# Side-chain swaps in a minibinder against a putative pre-16S rRNA nuclease

The target was a bacterial putative pre-16S rRNA nuclease.

Target sequence: MRIMCIDLGTKTIGMAVSDSMGLTAQPVSTIRRKAIEADIAELIGIAREREVERIVVGLPVNMDGTEGPAALATRRFVERLKGHTELPIEFWDERMSTAAVTRVLIDADVSREKRKASVDKLAASYILQGYLDNRRRQKHNGSAQGADGSNNGHGCP

Starting binder sequence: QEFYRTPELRELFLREVVAYIRENGYNFNEPEDDEETRERMFRRFARLYPEAQERFIRRYFLQ

Predicted starting complex, target first:
Amino acid sequence: MRIMCIDLGTKTIGMAVSDSMGLTAQPVSTIRRKAIEADIAELIGIAREREVERIVVGLPVNMDGTEGPAALATRRFVERLKGHTELPIEFWDERMSTAAVTRVLIDADVSREKRKASVDKLAASYILQGYLDNRRRQKHNGSAQGADGSNNGHGCP
Amino acid sequence: QEFYRTPELRELFLREVVAYIRENGYNFNEPEDDEETRERMFRRFARLYPEAQERFIRRYFLQ
Repeated sequence: MRIMCIDLGTKTIGMAVSDSMGLTAQPVSTIRRKAIEADIAELIGIAREREVERIVVGLPVNMDGTEGPAALATRRFVERLKGHTELPIEFWDERMSTAAVTRVLIDADVSREKRKASVDKLAASYILQGYLDNRRRQKHNGSAQGADGSNNGHGCP
Repeated sequence: QEFYRTPELRELFLREVVAYIRENGYNFNEPEDDEETRERMFRRFARLYPEAQERFIRRYFLQ
């Protein structure tokens, strides 16, 4: 199963895709956002080109599990995206993804200005890898039950 | 070959990936001011990423 992850930002959309077995994540592209309809069309074009079967969306919840403006904006984008594709769409909690990538880039002496561009290349693959690892763990622990992974939306109020 | 692990292991993987890509001549601080440069740099980055991933898997999962 080939899975695509998007990391929705204000200026960019980072994208990563899994291998056909859903084991490893690789960065594929970064969209520079223009308008929501154009952004969606470009995303769908890449998903079709890569033969994606499922979309995972990083949901930037607050550290306490509540949803702030970024998470709400992400949900609104996904609602519009649902109108343009029949692919299954699933949210994935990304609370620590940007912090982890940023910390690694700081340690690698990437300048503050260039860290943003590098985060765009790395964050979606980091998020997708966490999703894939969780799927394998659940499959490993309960092979007889199948791991459809509970999407714990973390309490939409 | 599996990353069924903690956030710490994913961060270690990311450090190893960044290190490998730098060791192979990728300059994270190179300006990306035009689309041709961004595309060229992304293609180079994307080519090195799976190599780094394979090296990491061999080092930590096949030894």

All structures and binding changes were predicted by a computational model, not measured.

## Trial 1: Arg5Glu + Arg15Met + Arg38Asp + Tyr49Thr

In the binder, Arg5 made a backbone hydrogen bond to target Arg137, Arg15 paired with target Asp107, and Arg38 lay against target Arg32. Binder Tyr49 touched the target's Gln26 and Pro27 and hydrogen-bonded to its Ser125.

The predicted binding outcome, compared with the starting sequence, was a large loss. No reliable pose emerged, so the cause was uncertain, although threonine probably could not span the surface that tyrosine had covered.

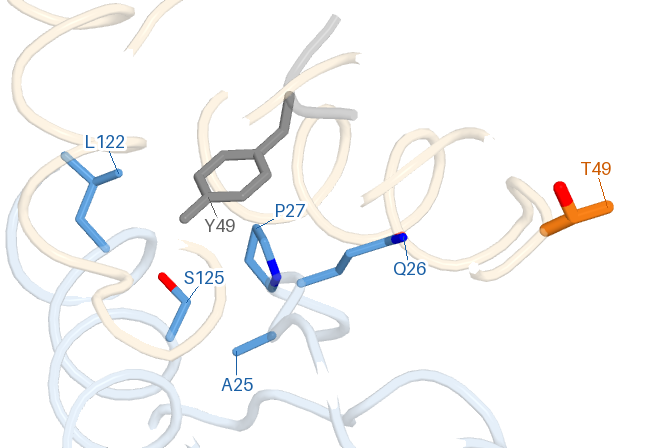
Tyr49Thr is overlaid on the earlier pose near target Pro27 and Ser125, with the old side chain gray, the new one orange and target residues blue. Each close-up shows one of several predicted models, with close polar atoms joined by dashes; a bond that most other predictions lack is treated as absent in the text.

## Trial 2: Glu2Asp + Glu11Arg + Tyr26Glu

The start remained the parent sequence, the best design so far. Its Glu2 grazed target Arg136, Glu11 formed a salt bridge with target Arg103, and Tyr26 hydrogen-bonded to target Lys121.

According to the structural model, these swaps sharply decreased binding. The binder could not be placed with confidence. Arginine at position 11 may have repelled target Arg103, but that swap was not tested alone.

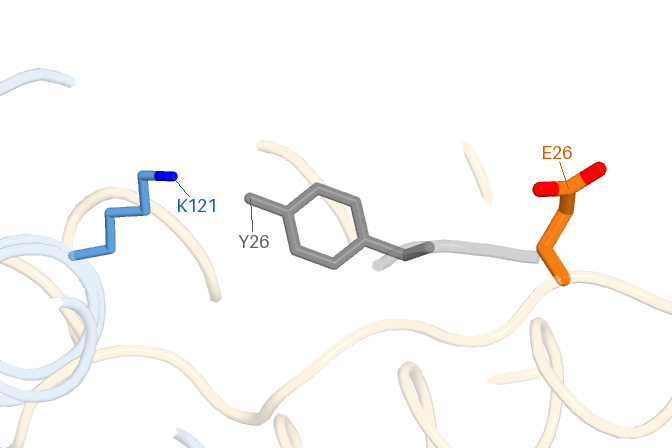
Tyr26Glu is superimposed on the earlier pose beside target Lys121.

## Trial 3: Arg5Glu + Glu32Met + Phe45Val

Binder Arg5 had a backbone hydrogen bond to target Arg137, and Glu32 paired with target Lys114 and Lys121. Phe45, on the binder's second helix, rested against target Pro27, Lys121 and Leu122.

With these swaps, the binder was expected to bind far less avidly. Its new contacts were unresolved. Methionine cannot form salt bridges, and valine offers much less packing surface than phenylalanine, so either could have contributed.

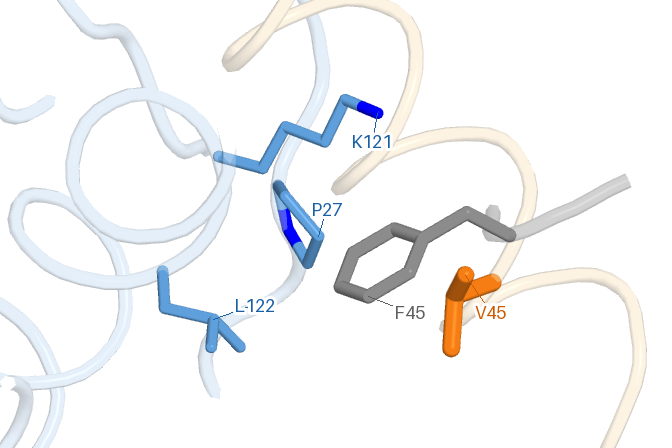
Phe45Val is laid onto the earlier pose among target Pro27, Lys121 and Leu122.

## Trial 4: Leu14Val + Arg15Trp + Gln53Ser

Leu14, on the binder's first helix, nestled among target Val101, Val104, Leu122 and Tyr126. Neighboring Arg15 paired with target Asp107, while binder Gln53 hydrogen-bonded to the backbone of target Ala25.

The swaps seemed to diminish predicted affinity greatly, and no dependable complex was found. The shorter valine may have underfilled the hydrophobic patch, while tryptophan removed the charge that had complemented target Asp107.

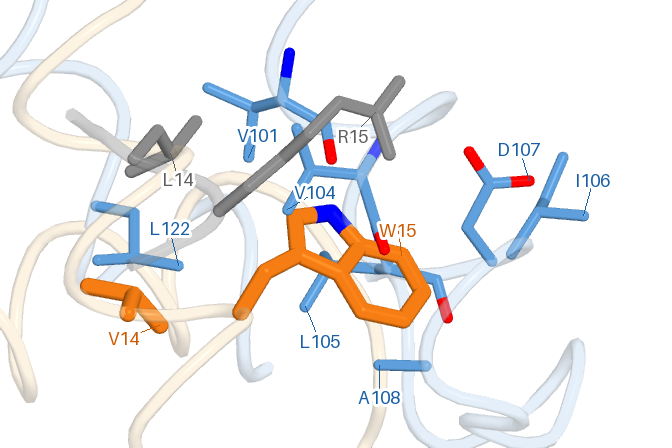
Leu14Val + Arg15Trp is overlaid on the earlier pose near target Val101, Val104, Asp107 and Leu122.

## Trial 5: Arg5Phe + Arg38Phe + Phe42Glu

Binder Arg5 made its backbone hydrogen bond to target Arg137, and Arg38 sat by the like-charged target Arg32. Binder Phe42 covered target Pro27, Val28, Ser29 and Lys121.

Against the parent sequence, the computed binding outcome was a gain, and all three swaps were carried forward. Phe5 now lay on target Gln129 and made a backbone hydrogen bond to target Asp133. Phe38 met target Arg32 and Ala117, and Glu42 formed a salt bridge with target Lys121. Removing a repulsion and adding an attraction probably suited this basic surface, although no single swap could be credited.

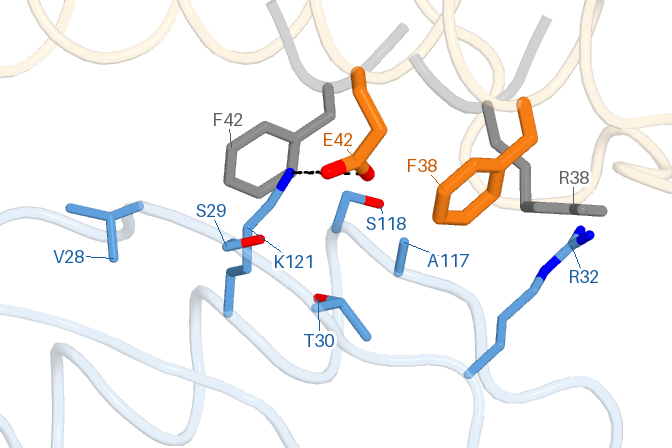
Phe42Glu + Arg38Phe is shown with target Arg32, Ala117 and Lys121.

## Trial 6: Gln1Ile + Phe5Thr + Phe28His + Glu42Met

In the new parent sequence, Gln1 made a backbone hydrogen bond to target Arg136, and Phe5 touched target Gln129. Phe28 leaned on target Val110, Ser118 and Leu122, and Glu42 paired with target Lys121.

The model indicated a steep decrease in binding and offered no trustworthy pose. Plausible costs included the removal of the Glu42 charge and the replacement of hydrophobic rings with smaller, more polar groups.

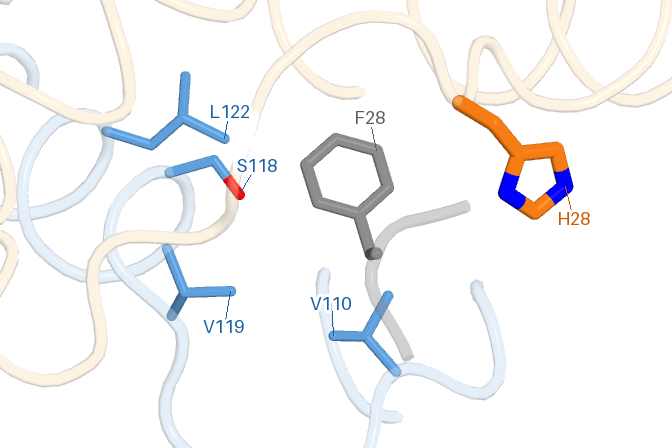
Phe28His is superimposed on the earlier pose near target Val110, Ser118 and Leu122.

## Trial 7: Phe3Asp + Tyr4Phe + Asn29Ser + Glu30Ile

In the binder's loops, Phe3 touched target Thr24, and Tyr4 met target Arg137 and His140. Asn29 hydrogen-bonded to the target backbone at Asp109 and Ser111, and Glu30 made a backbone hydrogen bond to target Lys116.

This variant was predicted to bind much less avidly. Its placement was uncertain, but aspartate may have sacrificed aromatic packing, and serine may have been too short to reproduce asparagine's bonds.

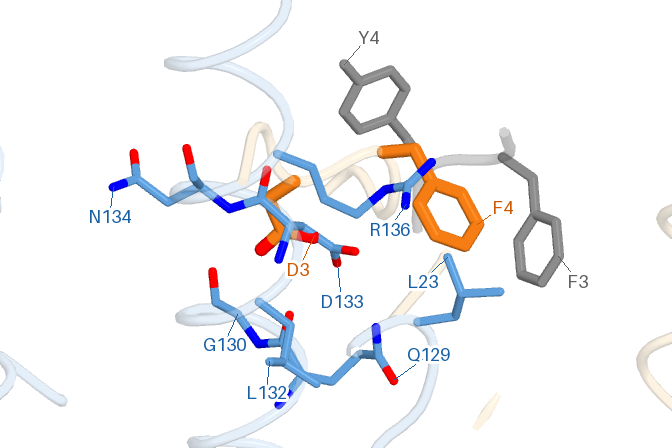
Tyr4Phe + Phe3Asp is laid onto the earlier pose beside target Leu23, Asp133 and Arg136.

## Trial 8: Glu11Thr + Asn29Thr + Tyr49Val

Binder Glu11 paired with target Arg103, Asn29 bonded to the backbone of target Asp109 and Ser111, and Tyr49 lay across target Pro27 and Leu122.

These swaps appeared to reduce modelled affinity severely, leaving no credible pose. All three introduced short, beta-branched side chains, which may have lacked reach and, at positions 11 and 49, strained the binder's helices.

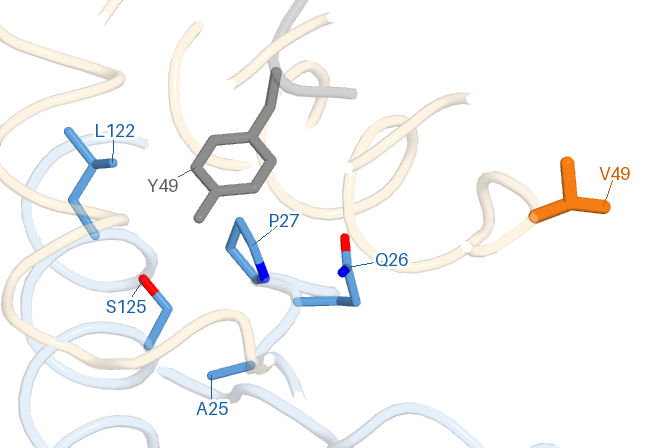
Tyr49Val is overlaid on the earlier pose near target Pro27, Leu122 and Ser125.

## Trial 9: Glu2Asp + Ala46Arg + Pro50Arg

Binder Glu2 only brushed target Arg136. Ala46 and Pro50, on the binder's second helix, had no consistent target contact.

The predicted result relative to the parent sequence was a gain in binding, and the three swaps were kept. Arg46 reached target Pro27 and Val28, Arg50 lay along target Gln26, and Asp2 grazed target His140. The long arginines probably helped by extending the interface over this target strand. Removing a proline may also have steadied the helix.

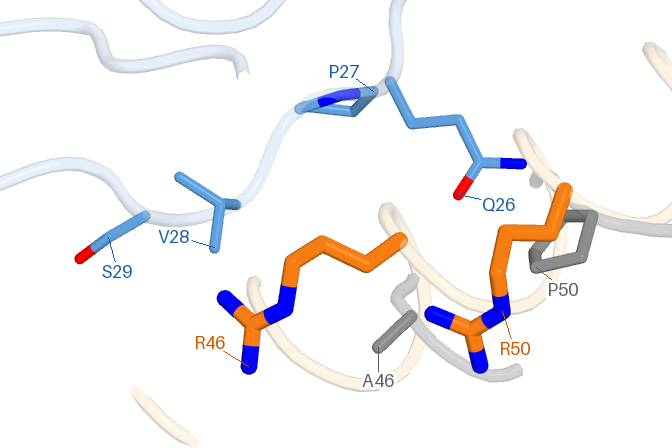
Ala46Arg + Pro50Arg is shown beside target Gln26, Pro27, Val28 and Ser29.

## Trial 10: Asp2Asn + Asp34Met + Glu42Thr

Binder Asp2 and Asp34 lightly touched target His140 and Arg32, respectively. Binder Glu42 hydrogen-bonded to target Thr30 and paired with target Lys121.

According to the model, binding decreased greatly, and the new contacts could not be established. Each swap removed a negative charge. Glu42 had been the most engaged of the three, making its replacement the likeliest cause.

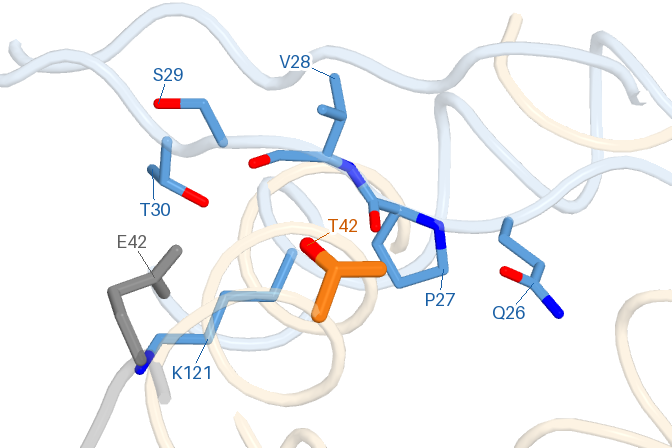
Glu42Thr is superimposed on the earlier pose near target Thr30 and Lys121.

## Trial 11: Tyr4His + Asn29Thr + Glu32Met + Asp33Gly

Binder Tyr4 rested on target Asp133, Arg136 and Arg137, and Asn29 bonded to target Asp109 and Ser111. Binder Glu32 and Asp33 made backbone hydrogen bonds to target Arg32, with Glu32 also pairing with target Lys121.

With these swaps, the binder was expected to hold the target far less tightly. No convincing pose remained. The loop between its helices may have lost polar anchors while glycine made it more flexible.

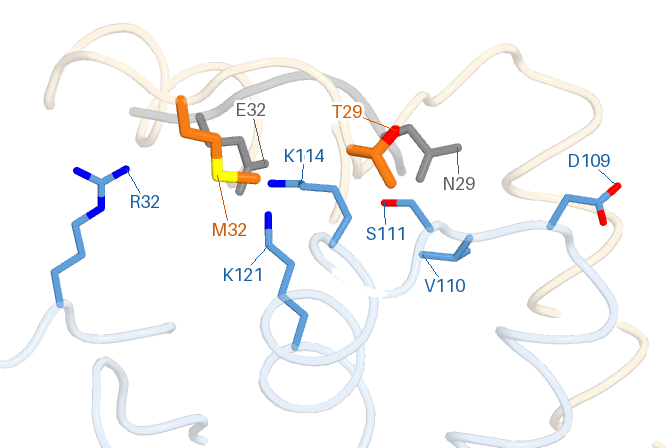
Asn29Thr + Glu32Met is laid onto the earlier pose near target Asp109, Ser111 and Lys121.

## Trial 12: Tyr26Gln + Met41Asp + Phe45Ile

All three binder residues met target Lys121: Tyr26 by a hydrogen bond, Met41 marginally, and Phe45 through packing that extended to target Pro27 and Leu122.

The swaps seemed to diminish computed affinity. Gln26 made no steady contact, Asp41 stayed marginal, and Ile45 retained only target Lys121. New contacts elsewhere, including binder Phe28 against target Leu122, apparently did not compensate for the missing aromatic rings.

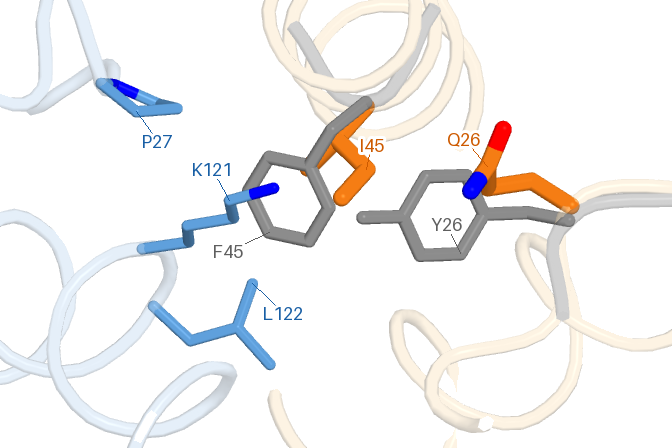
Phe45Ile + Tyr26Gln is shown with target Pro27, Lys121 and Leu122.

## Trial 13: Arg15Glu + Arg46Leu + Tyr49Glu

Binder Arg15 paired with target Asp107, though close to target Arg103, and Arg46 touched target Pro27 and Val28. Binder Tyr49 covered target Gln26, Pro27 and Leu122 and hydrogen-bonded to target Ser125.

The modelled binding outcome against the parent sequence was a heavy loss, with no reliable pose. Glu15 may have repelled target Asp107, and Glu49 would have put a charge against largely nonpolar surface.

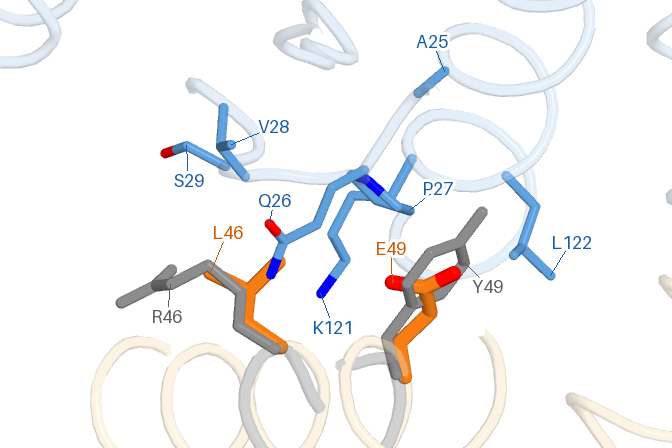
Tyr49Glu + Arg46Leu is shown with target Gln26, Pro27, Val28 and Leu122.

## Trial 14: Phe3Gln + Glu11Leu + Gln53Leu

Binder Phe3 lay on target Leu23 and Thr24, Glu11 paired with target Arg103, and Gln53 hydrogen-bonded to target Ala25 and Gln26.

In the structural model, the swaps left binding essentially unaffected, and they were not kept. Gln3 preserved a backbone hydrogen bond to target Arg136, Leu11 skimmed target Ala100, Val104 and Tyr126, and Leu53 touched target Thr24. The lost contacts, including the salt bridge, were apparently dispensable or offset by new packing.

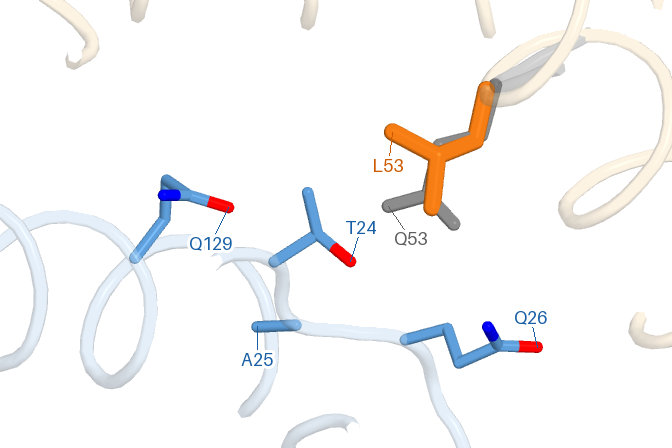
Gln53Leu is shown beside target Thr24, Ala25 and Gln26.

## Trial 15: Phe5Glu + Glu32Asp + Phe38Lys

Binder Phe5 rested on target Gln129 and Asp133, Glu32 paired with target Lys121, and Phe38 lay against target Thr30 and Arg32.

The altered binder was predicted to bind less avidly. Glu5 merely grazed target Arg137, Asp32 paired with target Lys114 instead, and Lys38 brought positive charge near target Arg32. Lost aromatic packing and renewed repulsion were likely contributors.

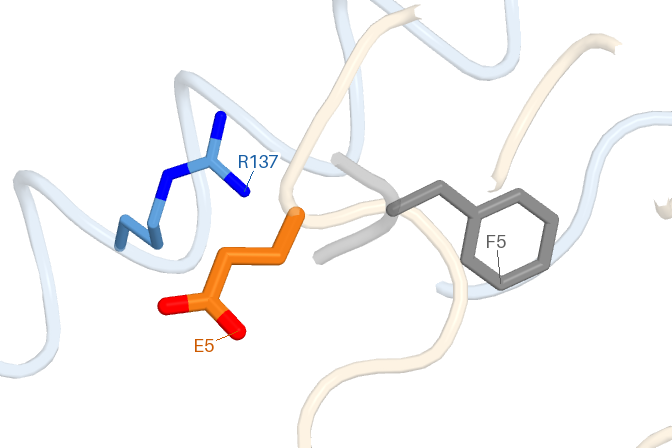
Phe5Glu is shown near target Arg137, with the old binder laid onto the new pose.

## Trial 16: Glu11Arg + Arg50Leu + Gln53Val

Binder Glu11 paired with target Arg103, Arg50 lay along target Gln26, and Gln53 hydrogen-bonded to target Ala25 and Gln26.

These swaps appeared to lower predicted affinity. Arg11 scarcely reached target Tyr126, Leu50 stayed on target Gln26, and Val53 touched target Thr24. Binder Tyr49 also lost its hydrogen bond to target Ser125. Since trial 14 had tolerated losing the polar contacts at positions 11 and 53, the added positive charge at 11 or the changes around Tyr49 seemed likelier explanations.

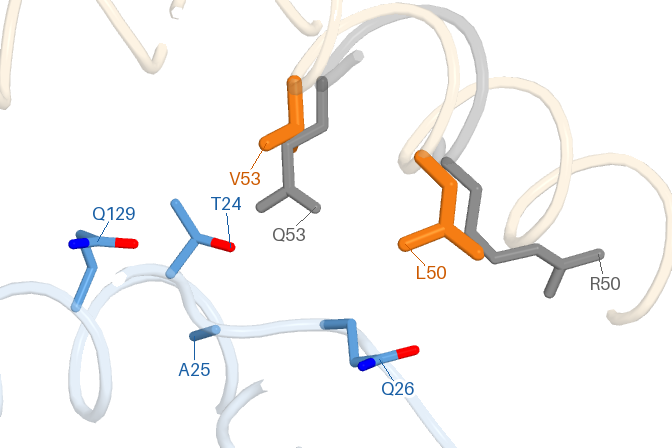
Gln53Val + Arg50Leu is shown with target Thr24, Ala25 and Gln26.

## Trial 17: Leu9Gln + Ala19Lys + Arg22Gln + Tyr60His

Binder Leu9, Ala19 and Tyr60 had no persistent target contacts. Binder Arg22 leaned on target Ala108 and hydrogen-bonded to its backbone.

Compared with the parent sequence, the computed binding outcome was a gain, and all four swaps were carried forward. Gln22 kept the hydrogen bond, while the other three still made no steady contact. The contacts did not explain the improvement.

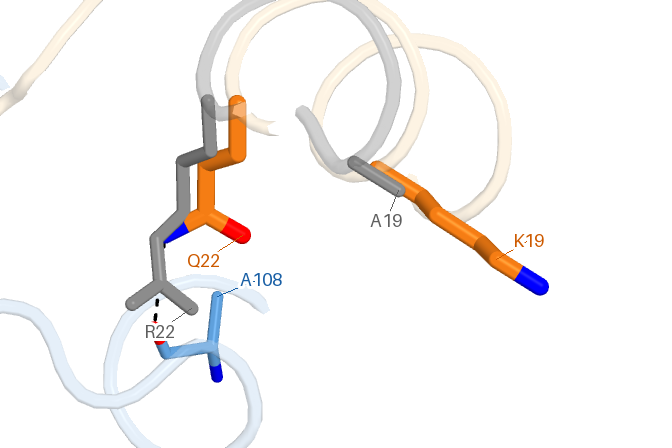
Arg22Gln + Ala19Lys is shown with target Ala108.

## Trial 18: Tyr4Glu + Arg10Met + Asn29His

Binder Tyr4 touched target Asp133, Arg136, Arg137 and His140. Binder Arg10 lay along target Tyr126, Gln129 and Gly130, hydrogen-bonding to the Tyr126 backbone, while binder Asn29 bonded to target Asp109 and Ser111.

According to the model, the swaps greatly decreased binding. Glu4 formed a salt bridge with target Arg137 but lost the broader packing, and Met10 lacked arginine's hydrogen bond. His29 gained packing and still bonded to target Ser111, but no longer to Asp109. Binder Tyr49 also lost its bond to target Ser125. The new contacts apparently could not replace the ring and these hydrogen bonds.

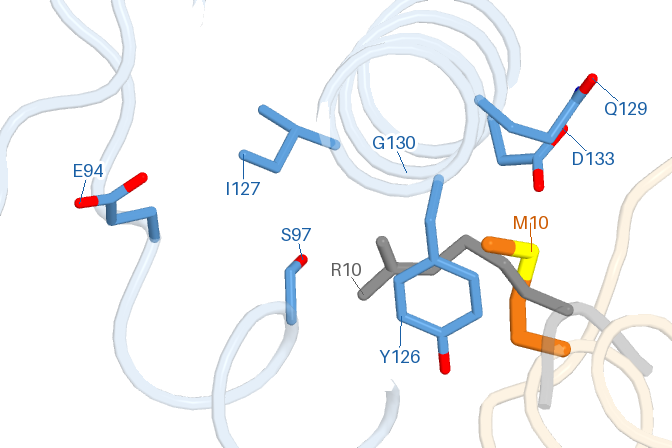
Arg10Met is shown beside target Tyr126, Gln129 and Gly130.

## The best design

The design from trial 17 was the best overall, with predicted binding far better than the start's. It combined the swaps of trials 5, 9 and 17.

Final binder sequence: QDFYFTPEQRELFLREVVKYIQENGYNFNEPEDDEETFERMERRFRRLYREAQERFIRRHFLQ

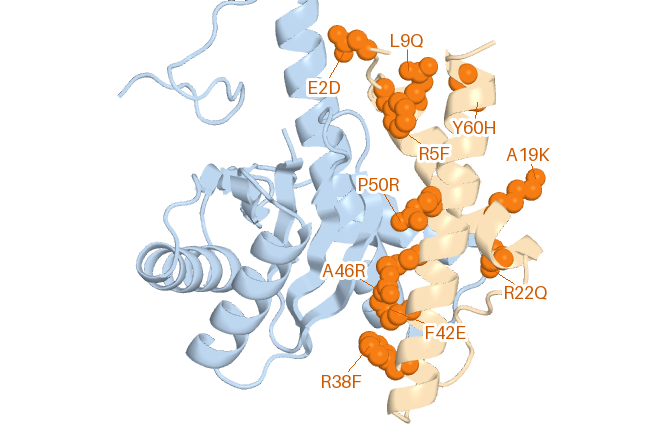
The whole final complex is shown with the target pale blue, the binder pale orange and side chains that differ from the start as orange spheres.

## What this target wants from a binder

Because swaps always came in groups, preferences at single positions remained inferences. The predictions favored large hydrophobic or aromatic binder side chains: Leu14 in the target patch around Val101 and Val104, Phe45 and Tyr49 over target Pro27 and Leu122, Phe28 on target Val110, and Tyr4 and Phe5 along the target helix around Asp133.

They also favored locally matched polar groups. Binder Glu32 and Glu42 complemented target Lys121, Arg15 complemented target Asp107, and neutral Phe38 suited target Arg32. Binder Arg10 bonded to the target backbone at Tyr126, and Asn29 did so at Asp109 and Ser111. Arginines at binder positions 46 and 50 reached the target strand from Gln26 to Val28.

Binder positions 3, 11 and 53 tolerated some change. The predictions disfavored designs that shrank the main hydrophobic anchors, replaced Asn29 or Glu42, put an acid at position 4, 5 or 49, or placed positive charge at position 11 or 38, near the target's arginines.